The starting design was an antibody Fv set against a helical face of an ABM domain-containing protein.

Target sequence: MILEVAVLDVIAGRTPQFEINFNMAKKLISSIEGFADLQLQRCLEQPNRYILLVNWDTLESHTTGFRQSAVYQEWKKLLHEFYNPFPVVQHYELINEA

Starting heavy chain (HC) and light chain (LC): VH: QVQLQQSGAELVKPGASVKLSCKASGYTFTGFFMYWVKQRPGQGLEWIGEIYPSDGTTNFNEKFKSKATLTVDKSSSTAYMQLSSLTSEDSAVYYCTRGLFFRYWGQGTLVTVSA VL: DIQMTQSPASLSVSVGETVTITCRASENISNLLAWYQQKQGKSPQLLVYAADKLADGVPSRFSGSGSGTQYSLKINSLQSEDFGSYYCQHNFLDTVTFGGGTKLEIK

Modelled complex:
Amino acid sequence: MILEVAVLDVIAGRTPQFEINFNMAKKLISSIEGFADLQLQRCLEQPNRYILLVNWDTLESHTTGFRQSAVYQEWKKLLHEFYNPFPVVQHYELINEA
Amino acid sequence: QVQLQQSGAELVKPGASVKLSCKASGYTFTGFFMYWVKQRPGQGLEWIGEIYPSDGTTNFNEKFKSKATLTVDKSSSTAYMQLSSLTSEDSAVYYCTRGLFFRYWGQGTLVTVSA
Amino acid sequence: DIQMTQSPASLSVSVGETVTITCRASENISNLLAWYQQKQGKSPQLLVYAADKLADGVPSRFSGSGSGTQYSLKINSLQSEDFGSYYCQHNFLDTVTFGGGTKLEIK
Repeated sequence: MILEVAVLDVIAGRTPQFEINFNMAKKLISSIEGFADLQLQRCLEQPNRYILLVNWDTLESHTTGFRQSAVYQEWKKLLHEFYNPFPVVQHYELINEA
Repeated sequence: QVQLQQSGAELVKPGASVKLSCKASGYTFTGFFMYWVKQRPGQGLEWIGEIYPSDGTTNFNEKFKSKATLTVDKSSSTAYMQLSSLTSEDSAVYYCTRGLFFRYWGQGTLVTVSA
Repeated sequence: DIQMTQSPASLSVSVGETVTITCRASENISNLLAWYQQKQGKSPQLLVYAADKLADGVPSRFSGSGSGTQYSLKINSLQSEDFGSYYCQHNFLDTVTFGGGTKLEIK
């Protein structure tokens, strides 16, 4: 299990439309083999900031399976316009939990 | 292995309601959209609607918006579809299926609406 | 809503022949198209997803092609187990539409 993490800074005033578009985008990313689950959480201190957390079976499920798919192109069309700046995407493995 | 087990056949009267179930196993239930599909005898396939079990987000075919209600029970990994104000036009097999490209299908539930 | 026009509605063919079924969408569906086979009394089964990708366990005599608004399913060297009904389907954002179906019968 690999965790994808992206901090999303959404253009001010665009957050309602971003959330609407994200509901549609879930359908795309959740279709990929190796996708497990996701969470979109809103930062309480900065209302235009979100964190996207996606669990994948393997790193390659995200970097090859999703990123090279036709559905990824539609994902970008739905969400790309809302980011300022573009997020840095990083991957994490579980080291500890309580 | 992914399985979608649907509830048994229903014989119901016009004007009544029925609630169909689809129990999922072999995958993370909350991670994938669940879809419902109608097939009348000898006819083609017709999409009813979809639900994302994690947060209950739904989309419907406009034709079925007032006919169908979609819900889930996350603790039992079960999706439900309630059909209301039944007529003979609602007599059909109803399928649940999972994911953007419908790879896994339930076995179907026959609903017969008869006076 | 996106309309899906599937043709032909039926075919009567012999084992060993090659069959092509087509699906036209009323607008670009970005290859978010699948093909299904349905045997009488059974649930549909996925053959092709994302327009041209063969589902696991599906024989290589099946293939999908197309883009934009025009898509095809081809069956080479038809086998006796291939008779049944075939459906195309798009799943694009908030709508899903099936084609009208093609009944493939033995001649």

Numbering is sequential along each chain, not by an antibody scheme, and residues without an HC or LC label belong to the target. All structures and changes in binding were computed, and none was confirmed by measurement.

The Fv closed around neighbouring helical lysines. K26 formed a salt bridge with HC D55 and lay against HC F33 and HC Y52. K27 formed a salt bridge with HC E50, hydrogen-bonded to LC N91 and the backbone of LC L93, and touched HC F33, HC Y35 and HC L100. On one flank HC F32 met S30 and F35, and on the other the light chain reached V71, E74 and L78.

## Step 1: HC Y52V and LC N91S

With HC Y52V and LC N91S applied, predicted binding fell sharply from that of the starting design. No reliable binding arrangement emerged. The shorter side chains may have lost the aromatic cover over K26 and the hydrogen bond to K27, but their effects could not be separated.

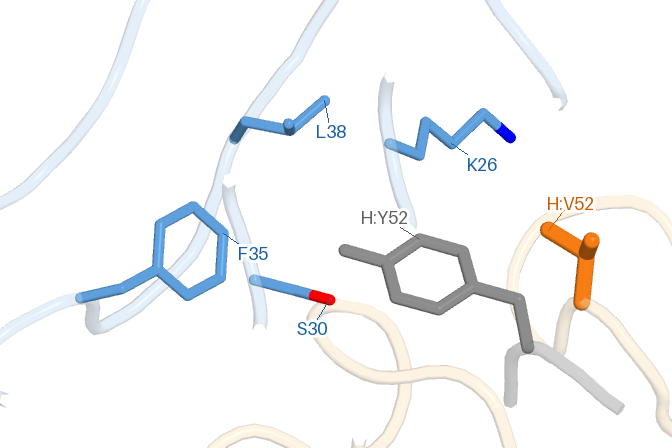
HC Y52V with K26, S30, F35 and L38, showing the old side chain in gray, the new one in orange and target residues in blue. Throughout, dashed lines are the polar contacts of just the one model drawn; the text counts only contacts that most of the models share.

## Step 2: HC G31L

Relative to the starting design, HC G31L greatly weakened the predicted association. The glycine, in CDR-H1, had grazed S30, F35 and A36, whereas the leucine variant could not be placed with confidence. The loop probably ran too close to the target to admit a large side chain.

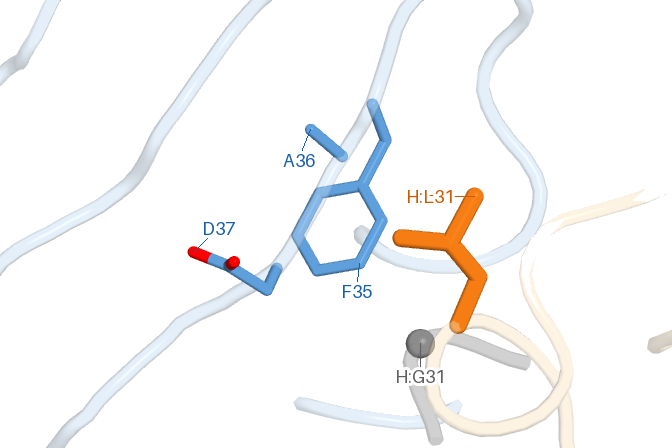
HC G31L with F35, A36 and D37.

## Step 3: HC F32H and HC T57L

There was reason to expect that HC F32H with HC T57L made binding stronger, and the pair became the best design so far. Where phenylalanine had only rested against S30 and F35, histidine hydrogen-bonded to their backbone, offering a ring that could also satisfy polar groups. In CDR-H2, leucine settled against N23, which threonine had only brushed. Either mutation could have supplied the gain.

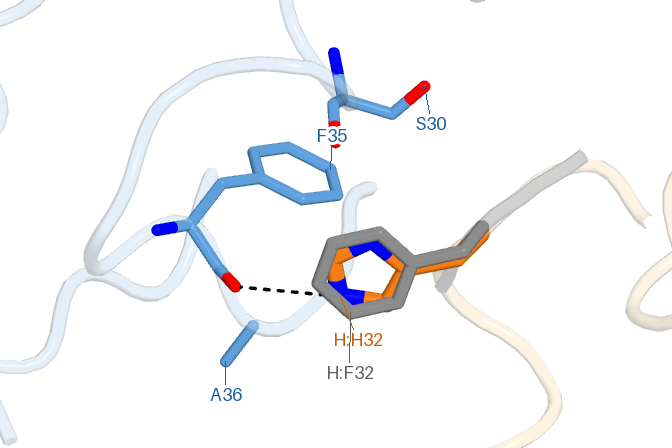
HC F32H with S30, F35 and A36.

## Step 4: HC G31A

With HC G31A applied, predicted binding was essentially maintained. The added methyl group met F35, while HC T28 lost its contact with A36. A very small side chain apparently fitted but brought no net benefit, so glycine stayed.

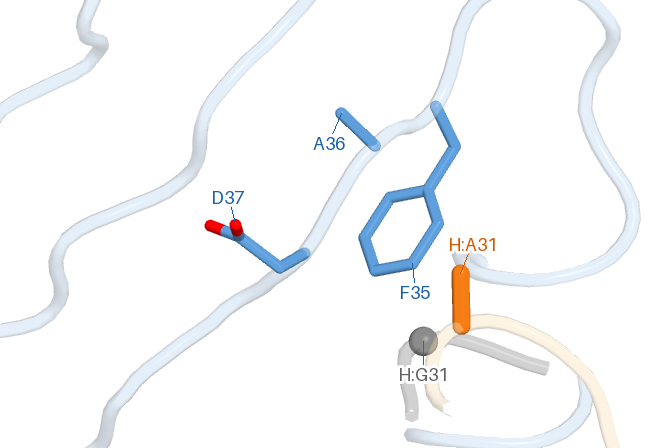
HC G31A with F35, A36 and D37.

## Step 5: HC G31L and HC R103G

Relative to the best design so far, HC G31L with HC R103G severely weakened the modelled association. No dependable complex was obtained. The CDR-H3 arginine had lightly touched E33, but the cost of removing it was unclear, since the leucine alone had been so disruptive in step 2.

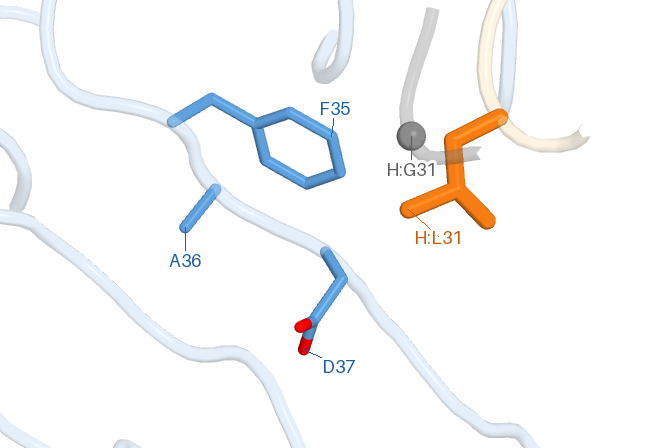
HC G31L with F35, A36 and D37.

## Step 6: HC F33T

HC F33T was expected to make binding weaker, and was not kept. The CDR-H1 phenylalanine had spanned K26 and K27. Threonine instead hydrogen-bonded to K26, and the Fv sat differently. Lysine has a long hydrocarbon stem, and a broad ring probably served these stems better than a small polar group.

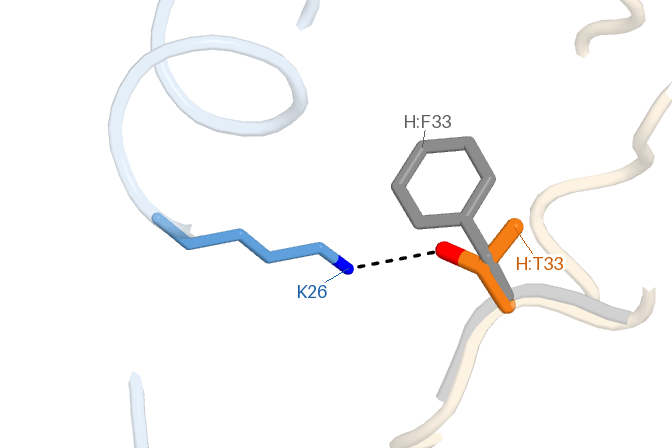
HC F33T with K26, the old binder laid onto the new pose.

## Step 7: HC T28I

With HC T28I applied, binding presumably stayed about the same. Isoleucine lay against A36 just as threonine had, suggesting that this edge of CDR-H1 gained little from a more hydrophobic branched residue. Threonine was retained.

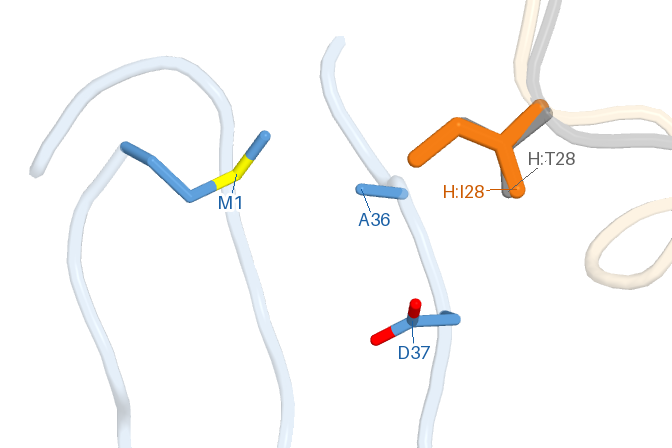
HC T28I with M1, A36 and D37.

## Step 8: HC Y52H and LC L32E

Relative to the best design so far, HC Y52H with LC L32E greatly weakened the predicted association. The Fv found no well-defined position. Histidine offered a smaller ring where tyrosine had covered K26, and glutamate put a negative charge where the CDR-L1 leucine had touched the acidic E74. Lost packing, repulsion or both could have been responsible.

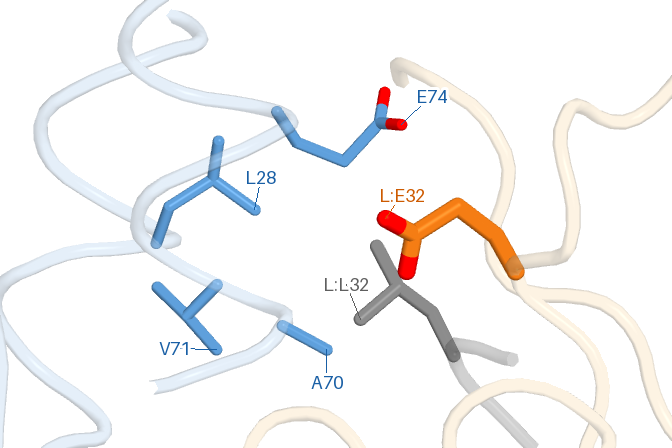
LC L32E with L28, A70, V71 and E74.

## Step 9: HC M34I and LC D94N

There was reason to expect stronger binding from HC M34I with LC D94N, and both joined the best design so far. The CDR-L3 aspartate had only skimmed K27, while the neutral asparagine lay against M24, plausibly a better neighbour for an uncharged group. HC T28 also reached D37. Neither residue at HC position 34 held a lasting target contact, and neither mutation was tested alone.

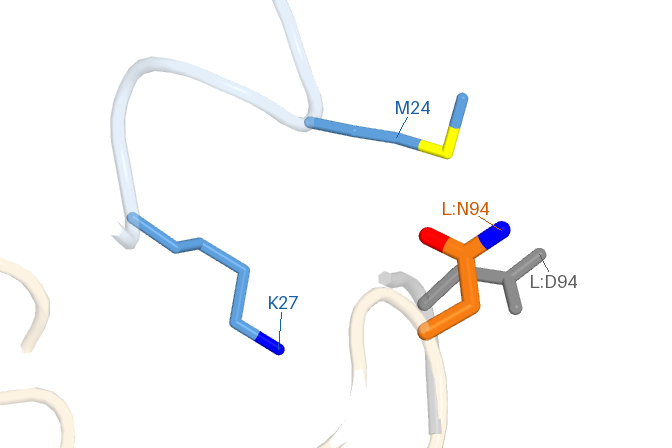
LC D94N with M24 and K27.

## Step 10: HC F102M

With HC F102M applied, predicted binding was enhanced, and the mutation was kept. Neither side chain at this CDR-H3 position engaged the target consistently. Elsewhere, HC R103 gained contact with E33, LC L32 with V71 and LC F92 with L28, while LC N94 left M24. The flexible methionine may have let neighbouring loops settle more favorably.

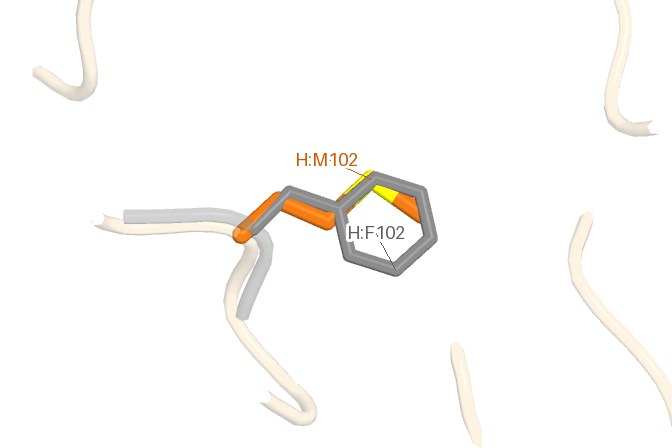
HC F102M, with no target residue close enough to be drawn.

## Step 11: LC L33F

Relative to the best design so far, LC L33F strengthened the predicted association and was adopted. This CDR-L1 position had no persistent target contact before or after. However, HC L100, LC L32 and LC L93 all gained contact with L28, while the contacts of HC Y35 with K27 and HC L100 with S31 lapsed, as did the hydrogen bond from LC S30 to E74. The larger ring may have acted indirectly, gathering these leucines into a hydrophobic cluster.

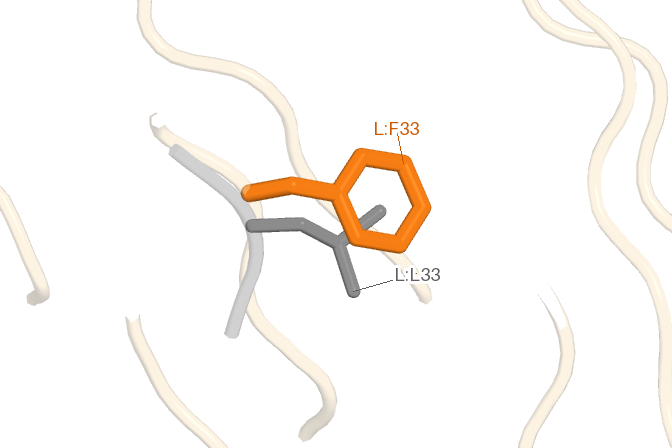
LC L33F, with no target residue close enough to be drawn.

## Step 12: LC F92K

LC F92K was expected to make binding neither stronger nor weaker, and was left out. By now the CDR-L3 phenylalanine had no regular target contact, and lysine only brushed M24. HC L100 traded K27 for S31. The position seemed peripheral enough to tolerate a charge.

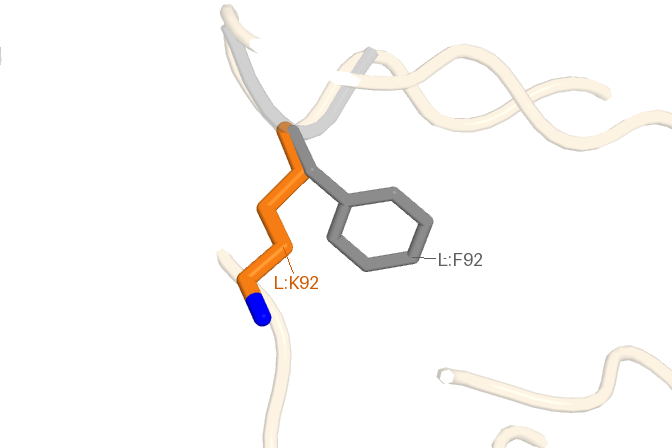
LC F92K, with no target residue close enough to be drawn.

## Step 13: HC L100F

With HC L100F applied, predicted binding was greatly reduced. The ring kept the CDR-H3 leucine's contacts with K27 and L28 and added S31. Despite further gains elsewhere, HC F101 left V71, LC L32 left L28, and HC Y104 lost its hydrogen bond to E33. The extra bulk probably displaced its neighbours.

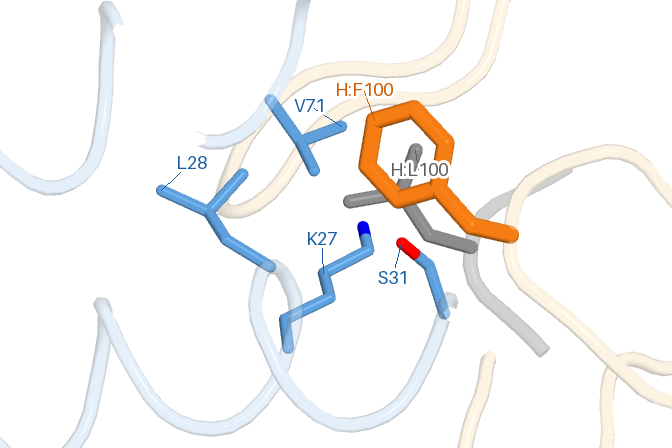
HC L100F with K27, L28, S31 and V71.

## Step 14: HC T58I and LC F92K

Relative to the best design so far, HC T58I with LC F92K did not appreciably alter the predicted association, and neither was kept. Neither position bore steadily on the target, before or after. HC L100 again moved from K27 to S31, as with the lysine alone, so the CDR-H2 isoleucine appeared to add little.

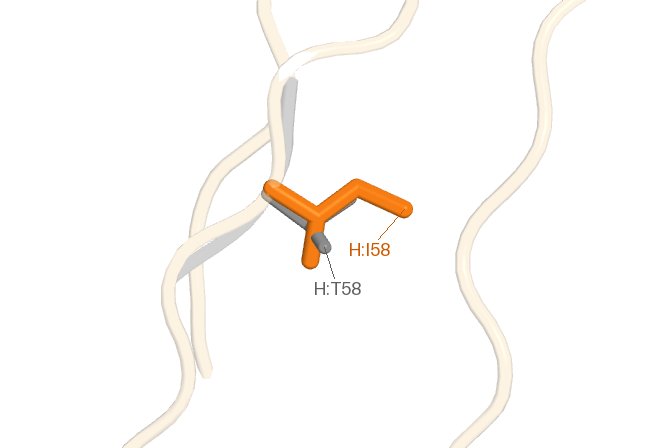
HC T58I, with no target residue close enough to be drawn.

## Step 15: HC L100N

There was reason to expect that HC L100N made binding much weaker. Asparagine touched S31 but gave up K27 and L28. E33 lost its salt bridge with HC R103 and its hydrogen bond with HC Y104. Together with step 13, this suggested that the site needed both the nonpolar character and the moderate size of leucine.

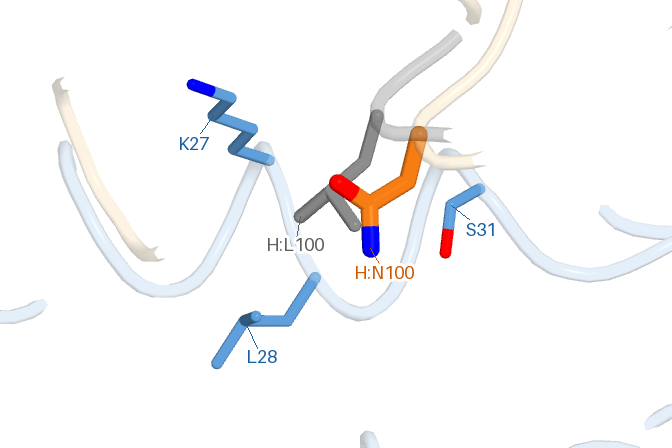
HC L100N with K27, L28 and S31.

## Step 16: HC G31F and HC R103K

With HC G31F and HC R103K applied, binding presumably dropped steeply. Phenylalanine pressed against D37, while HC T28 lost A36 and D37 and HC H32 lost its hydrogen bond to the F35 backbone. Lysine, though still positive, only grazed E33 where arginine had formed a salt bridge. Both crowding and the lost ion pair could have contributed.

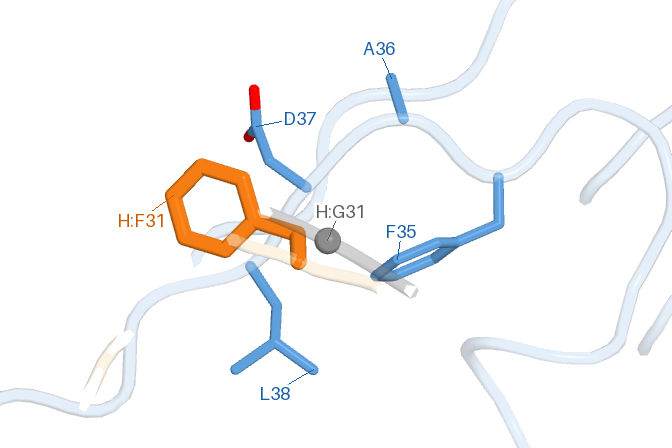
HC G31F with F35, A36, D37 and L38.

## Step 17: HC G31K

Relative to the best design so far, HC G31K greatly weakened the predicted association. Unlike glycine, lysine made firm contact with F35 and A36 and hydrogen-bonded to the F35 backbone. Yet HC H32 lost its own bond to that backbone, and HC T28 lost A36 and D37. The same losses had accompanied phenylalanine here, suggesting that a large residue unseated CDR-H1 whatever its chemistry.

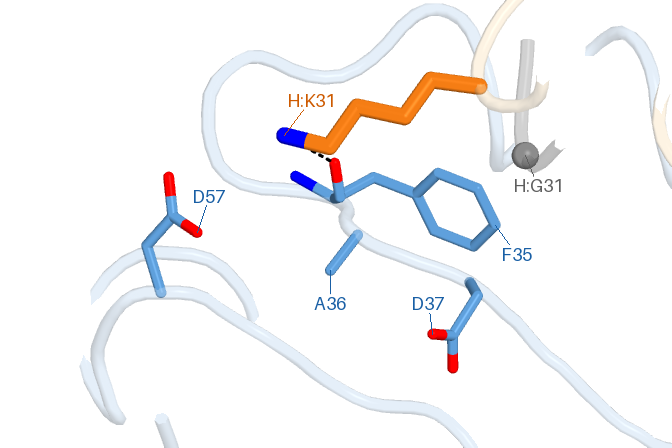
HC G31K with F35, A36, D37 and D57.

## The resulting design

The best design overall came from step 11 and carried HC F32H, HC M34I, HC T57L, HC F102M, LC L33F and LC D94N. Its interface was modelled with confidence, and its predicted binding was far stronger than at the start.

Final sequences: VH: QVQLQQSGAELVKPGASVKLSCKASGYTFTGHFIYWVKQRPGQGLEWIGEIYPSDGLTNFNEKFKSKATLTVDKSSSTAYMQLSSLTSEDSAVYYCTRGLFMRYWGQGTLVTVSA VL: DIQMTQSPASLSVSVGETVTITCRASENISNLFAWYQQKQGKSPQLLVYAADKLADGVPSRFSGSGSGTQYSLKINSLQSEDFGSYYCQHNFLNTVTFGGGTKLEIK

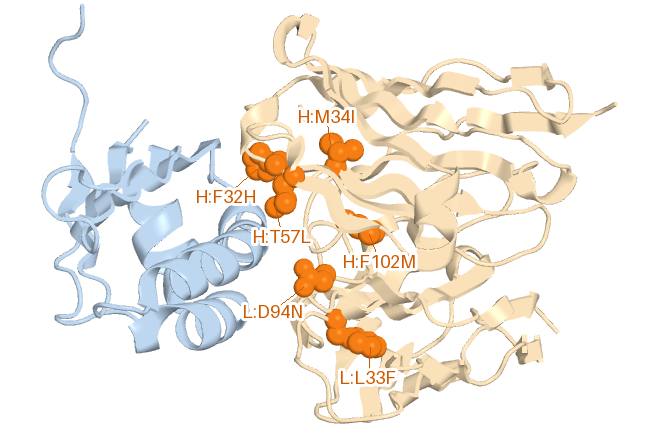
The final complex, with the target in pale blue, the binder in pale orange and side chains that differ from the start as orange spheres.

## What the target asked of a binder

The predictions favored acidic partners for K26 and K27, supplied by HC D55 and HC E50, with aromatic cover from HC F33 and HC Y52. Beside them, L28 was best served by a nonpolar cluster of HC L100, LC L32 and LC L93, with HC F101 against V71. E33 paired with HC R103 and HC Y104.

The backbone of S30 and F35 accommodated a hydrogen-bonding ring at HC position 32, and N23 a leucine at HC position 57, although these were introduced only together. HC M102 and LC F33 appeared to help from behind the contact surface.

The predictions argued against large residues at HC position 31, where only glycine and alanine were tolerated, against trading the HC F33 ring for a small polar group, and against a bulkier or polar replacement for HC L100. Less certainly, they discouraged shrinking HC Y52 or placing an acid near E74. New contacts were a poor bargain when they displaced those already holding the loops in place.